Engineer: The binder covers a patch of loops, a helix and the edge of a strand on a thioredoxin family protein from Ureaplasma.

The target sequence is: MLKMLSKEDNLDALLATSQEKPLLLVFSATWCPPCRMLAKEIERLDDEMHGDEYNIVKVDVDQFNSLASQYGVSSIPSSFFIKNKEIVENKVGFMDINTLLVKLNKLK

The starting minibinder, 81 residues long, is: DEFSDEEVEEMVDAFAEAIRKDPATARLFRSAMAELSDAEAARLEAVALSKPGGRELLREFFSGYIDEETFEWFLRQLREQ

Predicted structure:
Amino acid sequence: MLKMLSKEDNLDALLATSQEKPLLLVFSATWCPPCRMLAKEIERLDDEMHGDEYNIVKVDVDQFNSLASQYGVSSIPSSFFIKNKEIVENKVGFMDINTLLVKLNKLK
Amino acid sequence: DEFSDEEVEEMVDAFAEAIRKDPATARLFRSAMAELSDAEAARLEAVALSKPGGRELLREFFSGYIDEETFEWFLRQLREQ
């Protein structure tokens, strides 16, 4: 599953899905060029995986600034790899599809 | 959606002047850029980088949001276009 976080979403429910399969939480902004480049790699990953092996939630920091602060996000794009509701790893900056796959596969 | 080259140049000059006068203005331009297509945004960014002081303008535009390593990576991507 690949989606943008909306105000109607239940984040606790999305985090709970990390008990079944890895969750990638990405803080970004649409005006941010490195964020757009990362988003293209994520779309490729989602297309190749058919959305079955991982859940990916994108968070727009302009809409969810309190949540970004809660996660300690000081730079975008900022990615959080989550399993069993716990952050296993976080990465600031760009990642290509191969790097994304390596990190996600470690969490299966 | 289709800006002439002259319009893009004028937009970049206006952004640069406004941001130099008041760096907080960058927030308004970030909101405006969020409504552009990727191609339109990339075109504006490339024109901005080509101008005298363009590197510093882009750094100010992203100030507080993108770390220096990511910023340098981004500049390399623009130059390779």

Analyst: The patch includes the target's Trp31, Pro33, Pro34, Arg36, Met37 and Ile76. All structures and outcomes here come from computation, not experiment.

Engineer: The binder's Ala41, in helix 3, only grazes the target's Arg36. Would A41M hurt the predicted grip?

Analyst: No, it should improve it, and this design becomes the running best. Met41 reaches the target's Trp31, Pro33 and Arg36, probably filling space alanine leaves empty. The binder's backbone also gains hydrogen bonds to Arg36, while its Glu45 loses a salt bridge there.

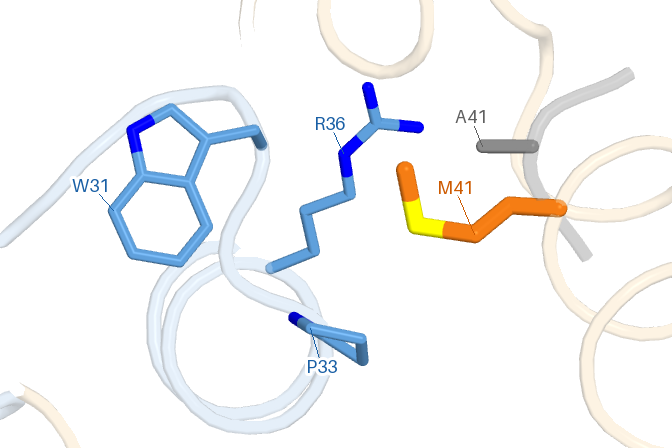
A41M beside the target's Trp31, Pro33 and Arg36, with the old side chain gray, the new one orange and target residues blue. Throughout, dashed lines are the polar contacts of just the one model drawn; the text counts only contacts that most of the models share.

Engineer: Glu45, in the same helix, rests against the target's Pro33. Does E45Y strengthen the hold?

Analyst: Yes, predicted binding strengthens, and the substitution stays. Tyr45 keeps that contact and hydrogen-bonds to the backbone of the target's Trp31. An aromatic ring plausibly suits proline better than a charge does.

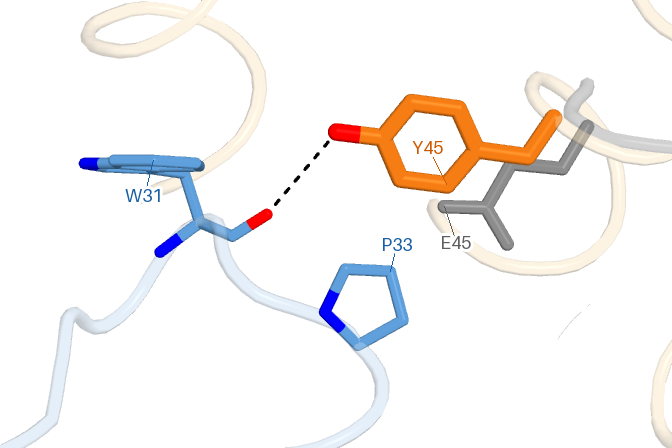
E45Y with the target's Trp31 and Pro33.

Engineer: Does Y45K, replacing that tyrosine against Trp31 and Pro33, leave binding unchanged?

Analyst: No, predicted binding drops sharply, so Tyr45 remains. Lys45 finds no stable contact, and the binder's Met41 loses Trp31 and Arg36. A flexible, charged chain seems a poor stand-in for the ring and its hydroxyl.

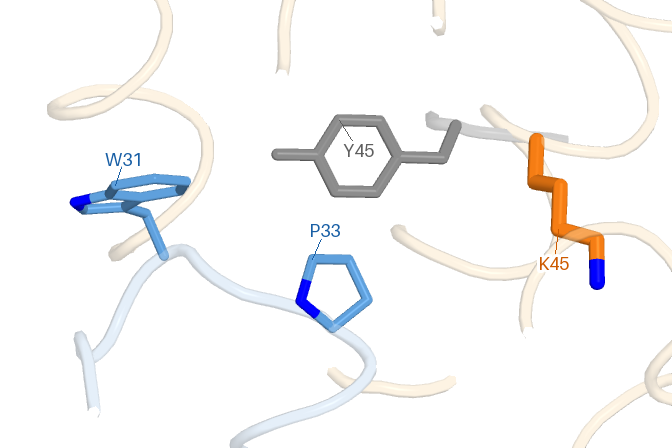
Y45K with the target's Trp31 and Pro33.

Engineer: The binder's Arg30, in helix 2, and Tyr65, in a loop, both touch the target's Trp31. Tyr65 also bonds backbone to backbone with the target's Ile76. Up, down or flat after R30Q with Y65N?

Analyst: Down, in the prediction, so neither is kept. The new residues preserve those contacts, but the binder's Ala34 loses Trp31. Smaller polar side chains may cover tryptophan less well, though either substitution could be responsible.

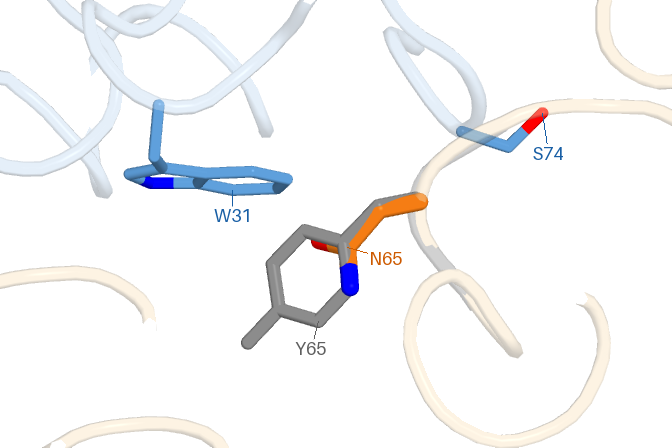
Y65N with the target's Trp31 and Ser74.

Engineer: Met33, in binder helix 2, hydrogen-bonds through its backbone to the target's Arg36. How does M33I alter the interaction?

Analyst: The modelled interaction is about the same, and Met33 stays. Ile33 touches Trp31 in place of that bond, while the binder's Ala34 loses Trp31, so gains and losses may cancel.

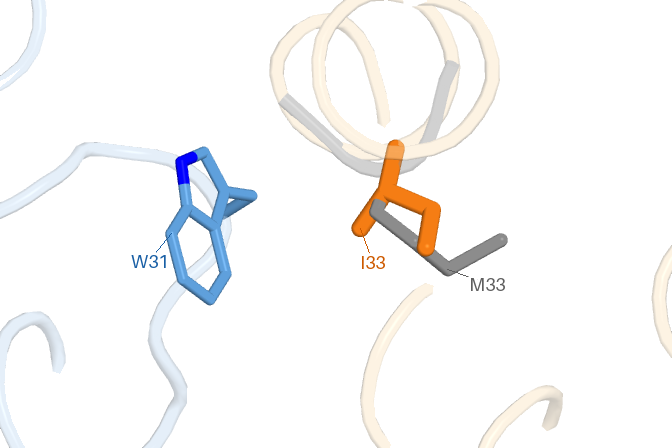
M33I with the target's Trp31.

Engineer: Phe62, in binder helix 4, lies against the target's Trp31 and Pro33. Would F62H hurt the grip?

Analyst: Yes, it is expected to weaken binding and is dropped. His62 only brushes those residues, and the binder's Tyr45 loses its hydrogen bond. The smaller, more polar ring probably fills this greasy spot poorly.

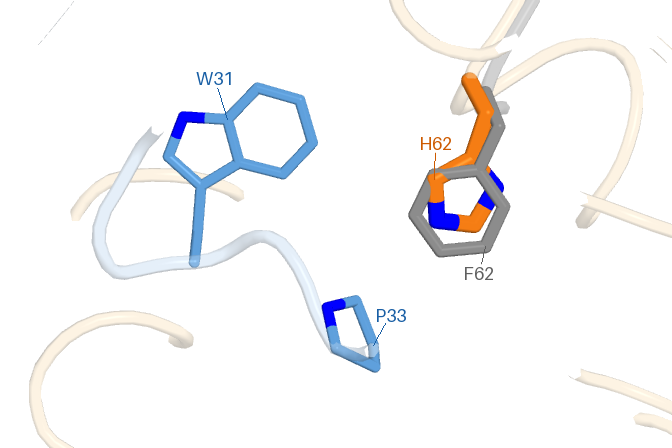
F62H with the target's Trp31 and Pro33.

Engineer: The binder's loop residue Ile66 touches the target's Pro34, and Phe74 in helix 5 touches Pro33 and Pro34. Does I66L with F74L strengthen the hold?

Analyst: Yes, predicted binding strengthens, and both join the running best. Leu66 switches to the target's Ile76, while Leu74 keeps the prolines. The binder's Phe61 gains Trp31, and Tyr65 gains packing against Ile76. The nonpolar surfaces seem to fit better, though neither substitution can take sole credit.

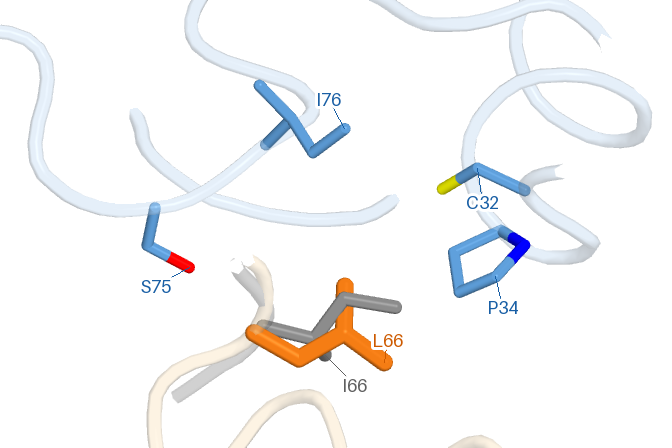
I66L with the target's Cys32, Pro34, Ser75 and Ile76.

Engineer: Phe61, in helix 4, now meets the target's Trp31. Does F61M leave binding unchanged?

Analyst: No, computed binding falls, so Phe61 stays. Met61 has no lasting contact with the target, suggesting that a rigid ring meets the tryptophan better than a flexible chain.

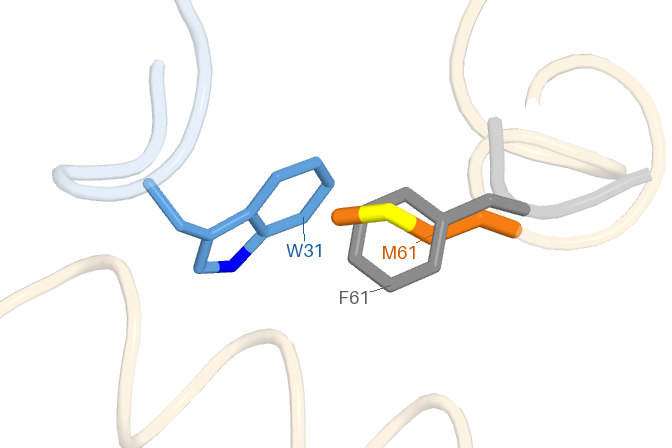
F61M with the target's Trp31.

Engineer: The binder's Met41 contacts Trp31, Pro33 and Arg36 on the target, while its Trp73, in helix 5, covers Pro34, Met37 and Phe94. Up, down or flat after M41D with W73Y?

Analyst: Far down, by prediction, and both are discarded. Asp41 forms a salt bridge with Arg36 but gives up methionine's packing, Tyr73 loses Pro34, and Tyr45 loses its hydrogen bond. The charge pair apparently cannot repay those combined losses.

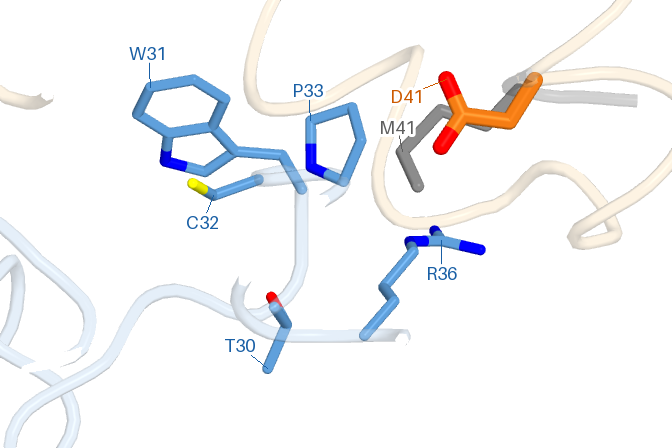
M41D with the target's Thr30, Trp31, Cys32, Pro33 and Arg36.

Engineer: The binder's Phe61 touches the target's Trp31, and Tyr65 touches Trp31 and Ile76. How does F61L with Y65L alter the interaction?

Analyst: The predicted interaction is greatly diminished, so both rings stay. Leu61 loses steady contact. Leu65 keeps tyrosine's contacts, including the backbone bond to Ile76, but the binder's Asp67 loses its hydrogen bond to the target's Ser75. Nonpolar character alone appears insufficient around Trp31.

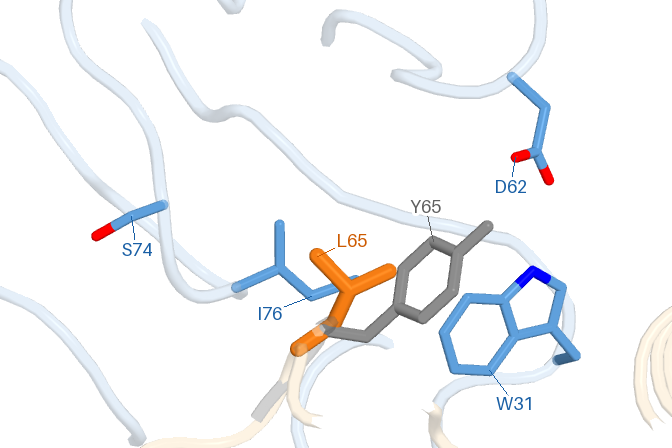
Y65L with the target's Trp31, Asp62, Ser74 and Ile76.

Engineer: The binder's Phe62 sits against the target's Trp31 and Pro33, and Leu74 against Pro33 and Pro34. Would F62Y with L74Y hurt the grip?

Analyst: Yes, modelled binding weakens greatly, and neither is kept. Tyr62 hydrogen-bonds to the Trp31 backbone and Tyr74 adds the target's Met37, but Tyr45 loses its own bond to that backbone and Met41 loses Arg36. The extra bulk may displace established contacts.

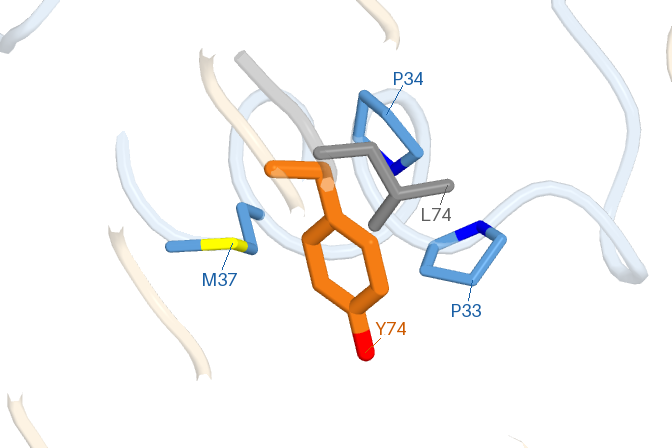
L74Y with the target's Pro33, Pro34 and Met37.

Engineer: Asp67, in the binder's loop, leans on the target's Ser75 and hydrogen-bonds to it through the backbone. Does D67T strengthen the hold?

Analyst: No, predicted binding weakens, so Asp67 stays. Thr67 loses the bond and only skims the target's Ser75 and Val92. Its branched side chain may shift the loop.

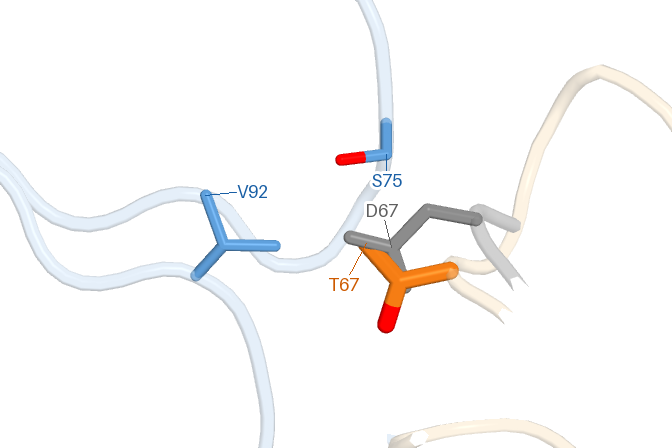
D67T with the target's Ser75 and Val92.

Engineer: The binder's Leu66 contacts the target's Ile76, and Thr70, in helix 5, contacts Pro34. Does L66V with T70D leave binding unchanged?

Analyst: No, computed binding goes down, and the pair is set aside. Val66 makes only glancing contact with the target's Cys32, Ser75 and Ile76, while Asp70 trades Pro34 for a hydrogen bond to Ser75. Lost nonpolar packing is the likely cost.

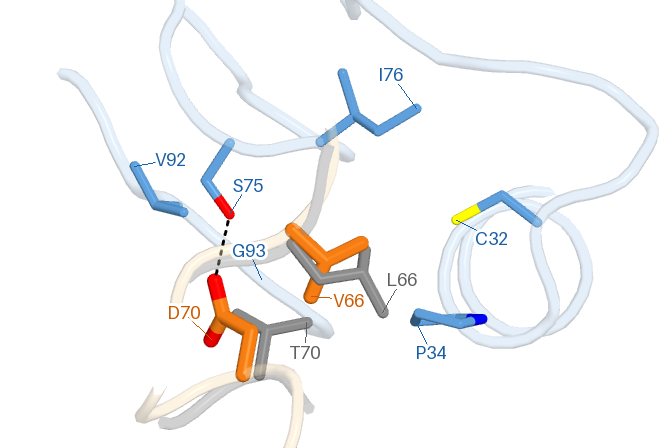
T70D and L66V with the target's Cys32, Pro34, Ser75, Ile76, Val92 and Gly93.

Engineer: The binder's Arg30 touches the target's Trp31, and the backbone of its loop residue Leu36 bonds to the target's Arg36. Up, down or flat after R30E with L36I?

Analyst: Steeply down in the prediction, so neither carries forward. Both contacts survive, but Glu30 sits near the target's Asp62, and the binder's Ala34 loses the target's Thr30. Repulsion between the acids is plausible, though L36I may contribute.

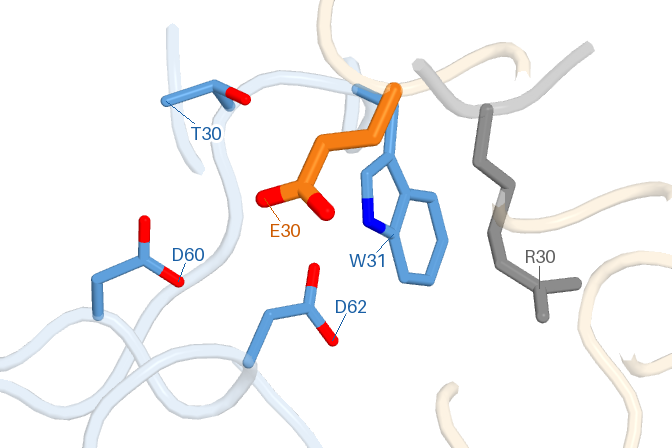
R30E with the target's Thr30, Trp31, Asp60 and Asp62.

Engineer: The binder's Met41 still meets the target's Trp31, Pro33 and Arg36, and Trp73 meets Pro34, Met37 and Phe94. How does M41Q with W73F alter the interaction?

Analyst: The predicted interaction is enhanced, making this the running best. Gln41 keeps Trp31 and Arg36 and hydrogen-bonds to the backbone of the target's Thr30. Phe73 retains tryptophan's contacts, though Phe61 loses Trp31. Glutamine may help by combining reach with a polar tip, but its effect is not separable from that of W73F.

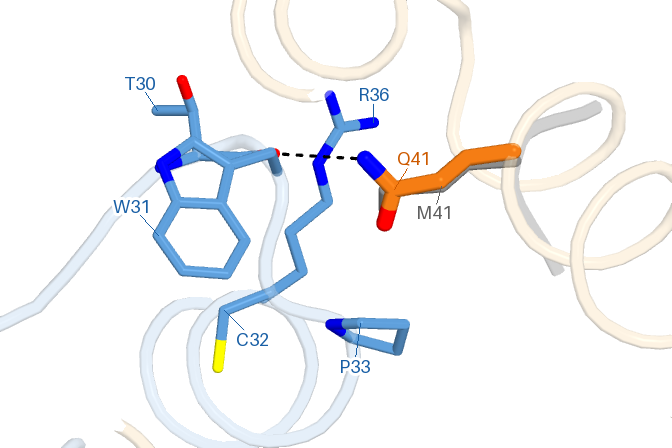
M41Q with the target's Thr30, Trp31, Cys32, Pro33 and Arg36.

Engineer: The binder's Leu66 rests on the target's Ile76, and Asp67 touches and bonds to Ser75. Would L66F with D67R hurt the grip?

Analyst: Yes, predicted binding is much weaker, and both are rejected. Phe66 adds the target's Cys32 and Pro34, Arg67 keeps the backbone bond while moving onto Val92, and the binder's Met33 loses Trp31. These contacts do not explain so large a drop, though crowding is possible.

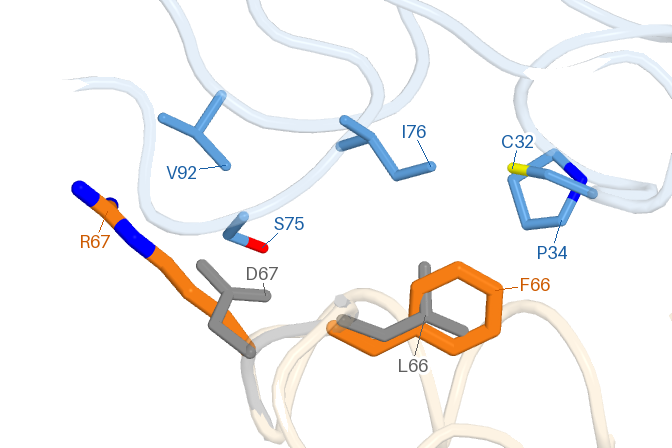
L66F and D67R with the target's Cys32, Pro34, Ser75, Ile76 and Val92.

Engineer: Which design is best overall?

Analyst: The one carrying A41Q, E45Y, I66L, W73F and F74L, predicted to bind far better than the start, with a confidently modelled interface.

Its sequence is: DEFSDEEVEEMVDAFAEAIRKDPATARLFRSAMAELSDAEQARLYAVALSKPGGRELLREFFSGYLDEETFEFLLRQLREQ

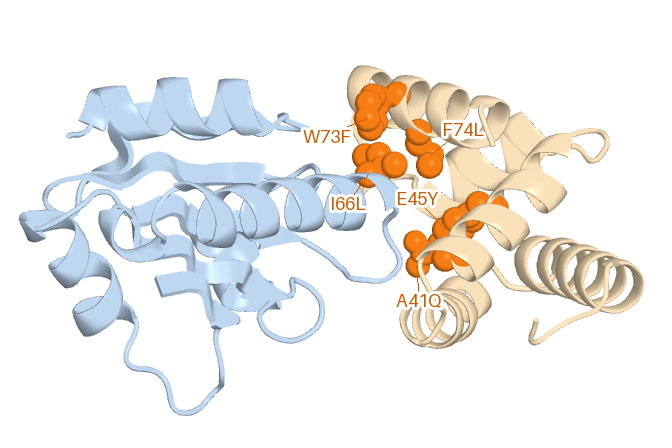
The final complex, with the target pale blue, the binder pale orange and side chains that differ from the start as orange spheres.

Engineer: What does this target want from a binder?

Analyst: The predictions favor covering its Trp31 and Pro33 with the binder's Tyr45 and Phe62, with aromatic rings also at 61 and 65. Binder position 41 suits a long, uncharged side chain reaching Trp31 and Arg36. Leu66, Phe73 and Leu74 together cover the target's nonpolar Ile76, prolines, Met37 and Phe94, while the backbone at binder positions 65 and 67 bonds to Ile76 and Ser75.

The predictions disfavor lysine at 45, histidine at 62, methionine at 61 and threonine at 67. On evidence from paired substitutions, they also caution against acids at 30, 41 and 70, tyrosines at 62 and 74, and valine or phenylalanine at 66. A new polar contact tends not to pay when existing packing is lost with it.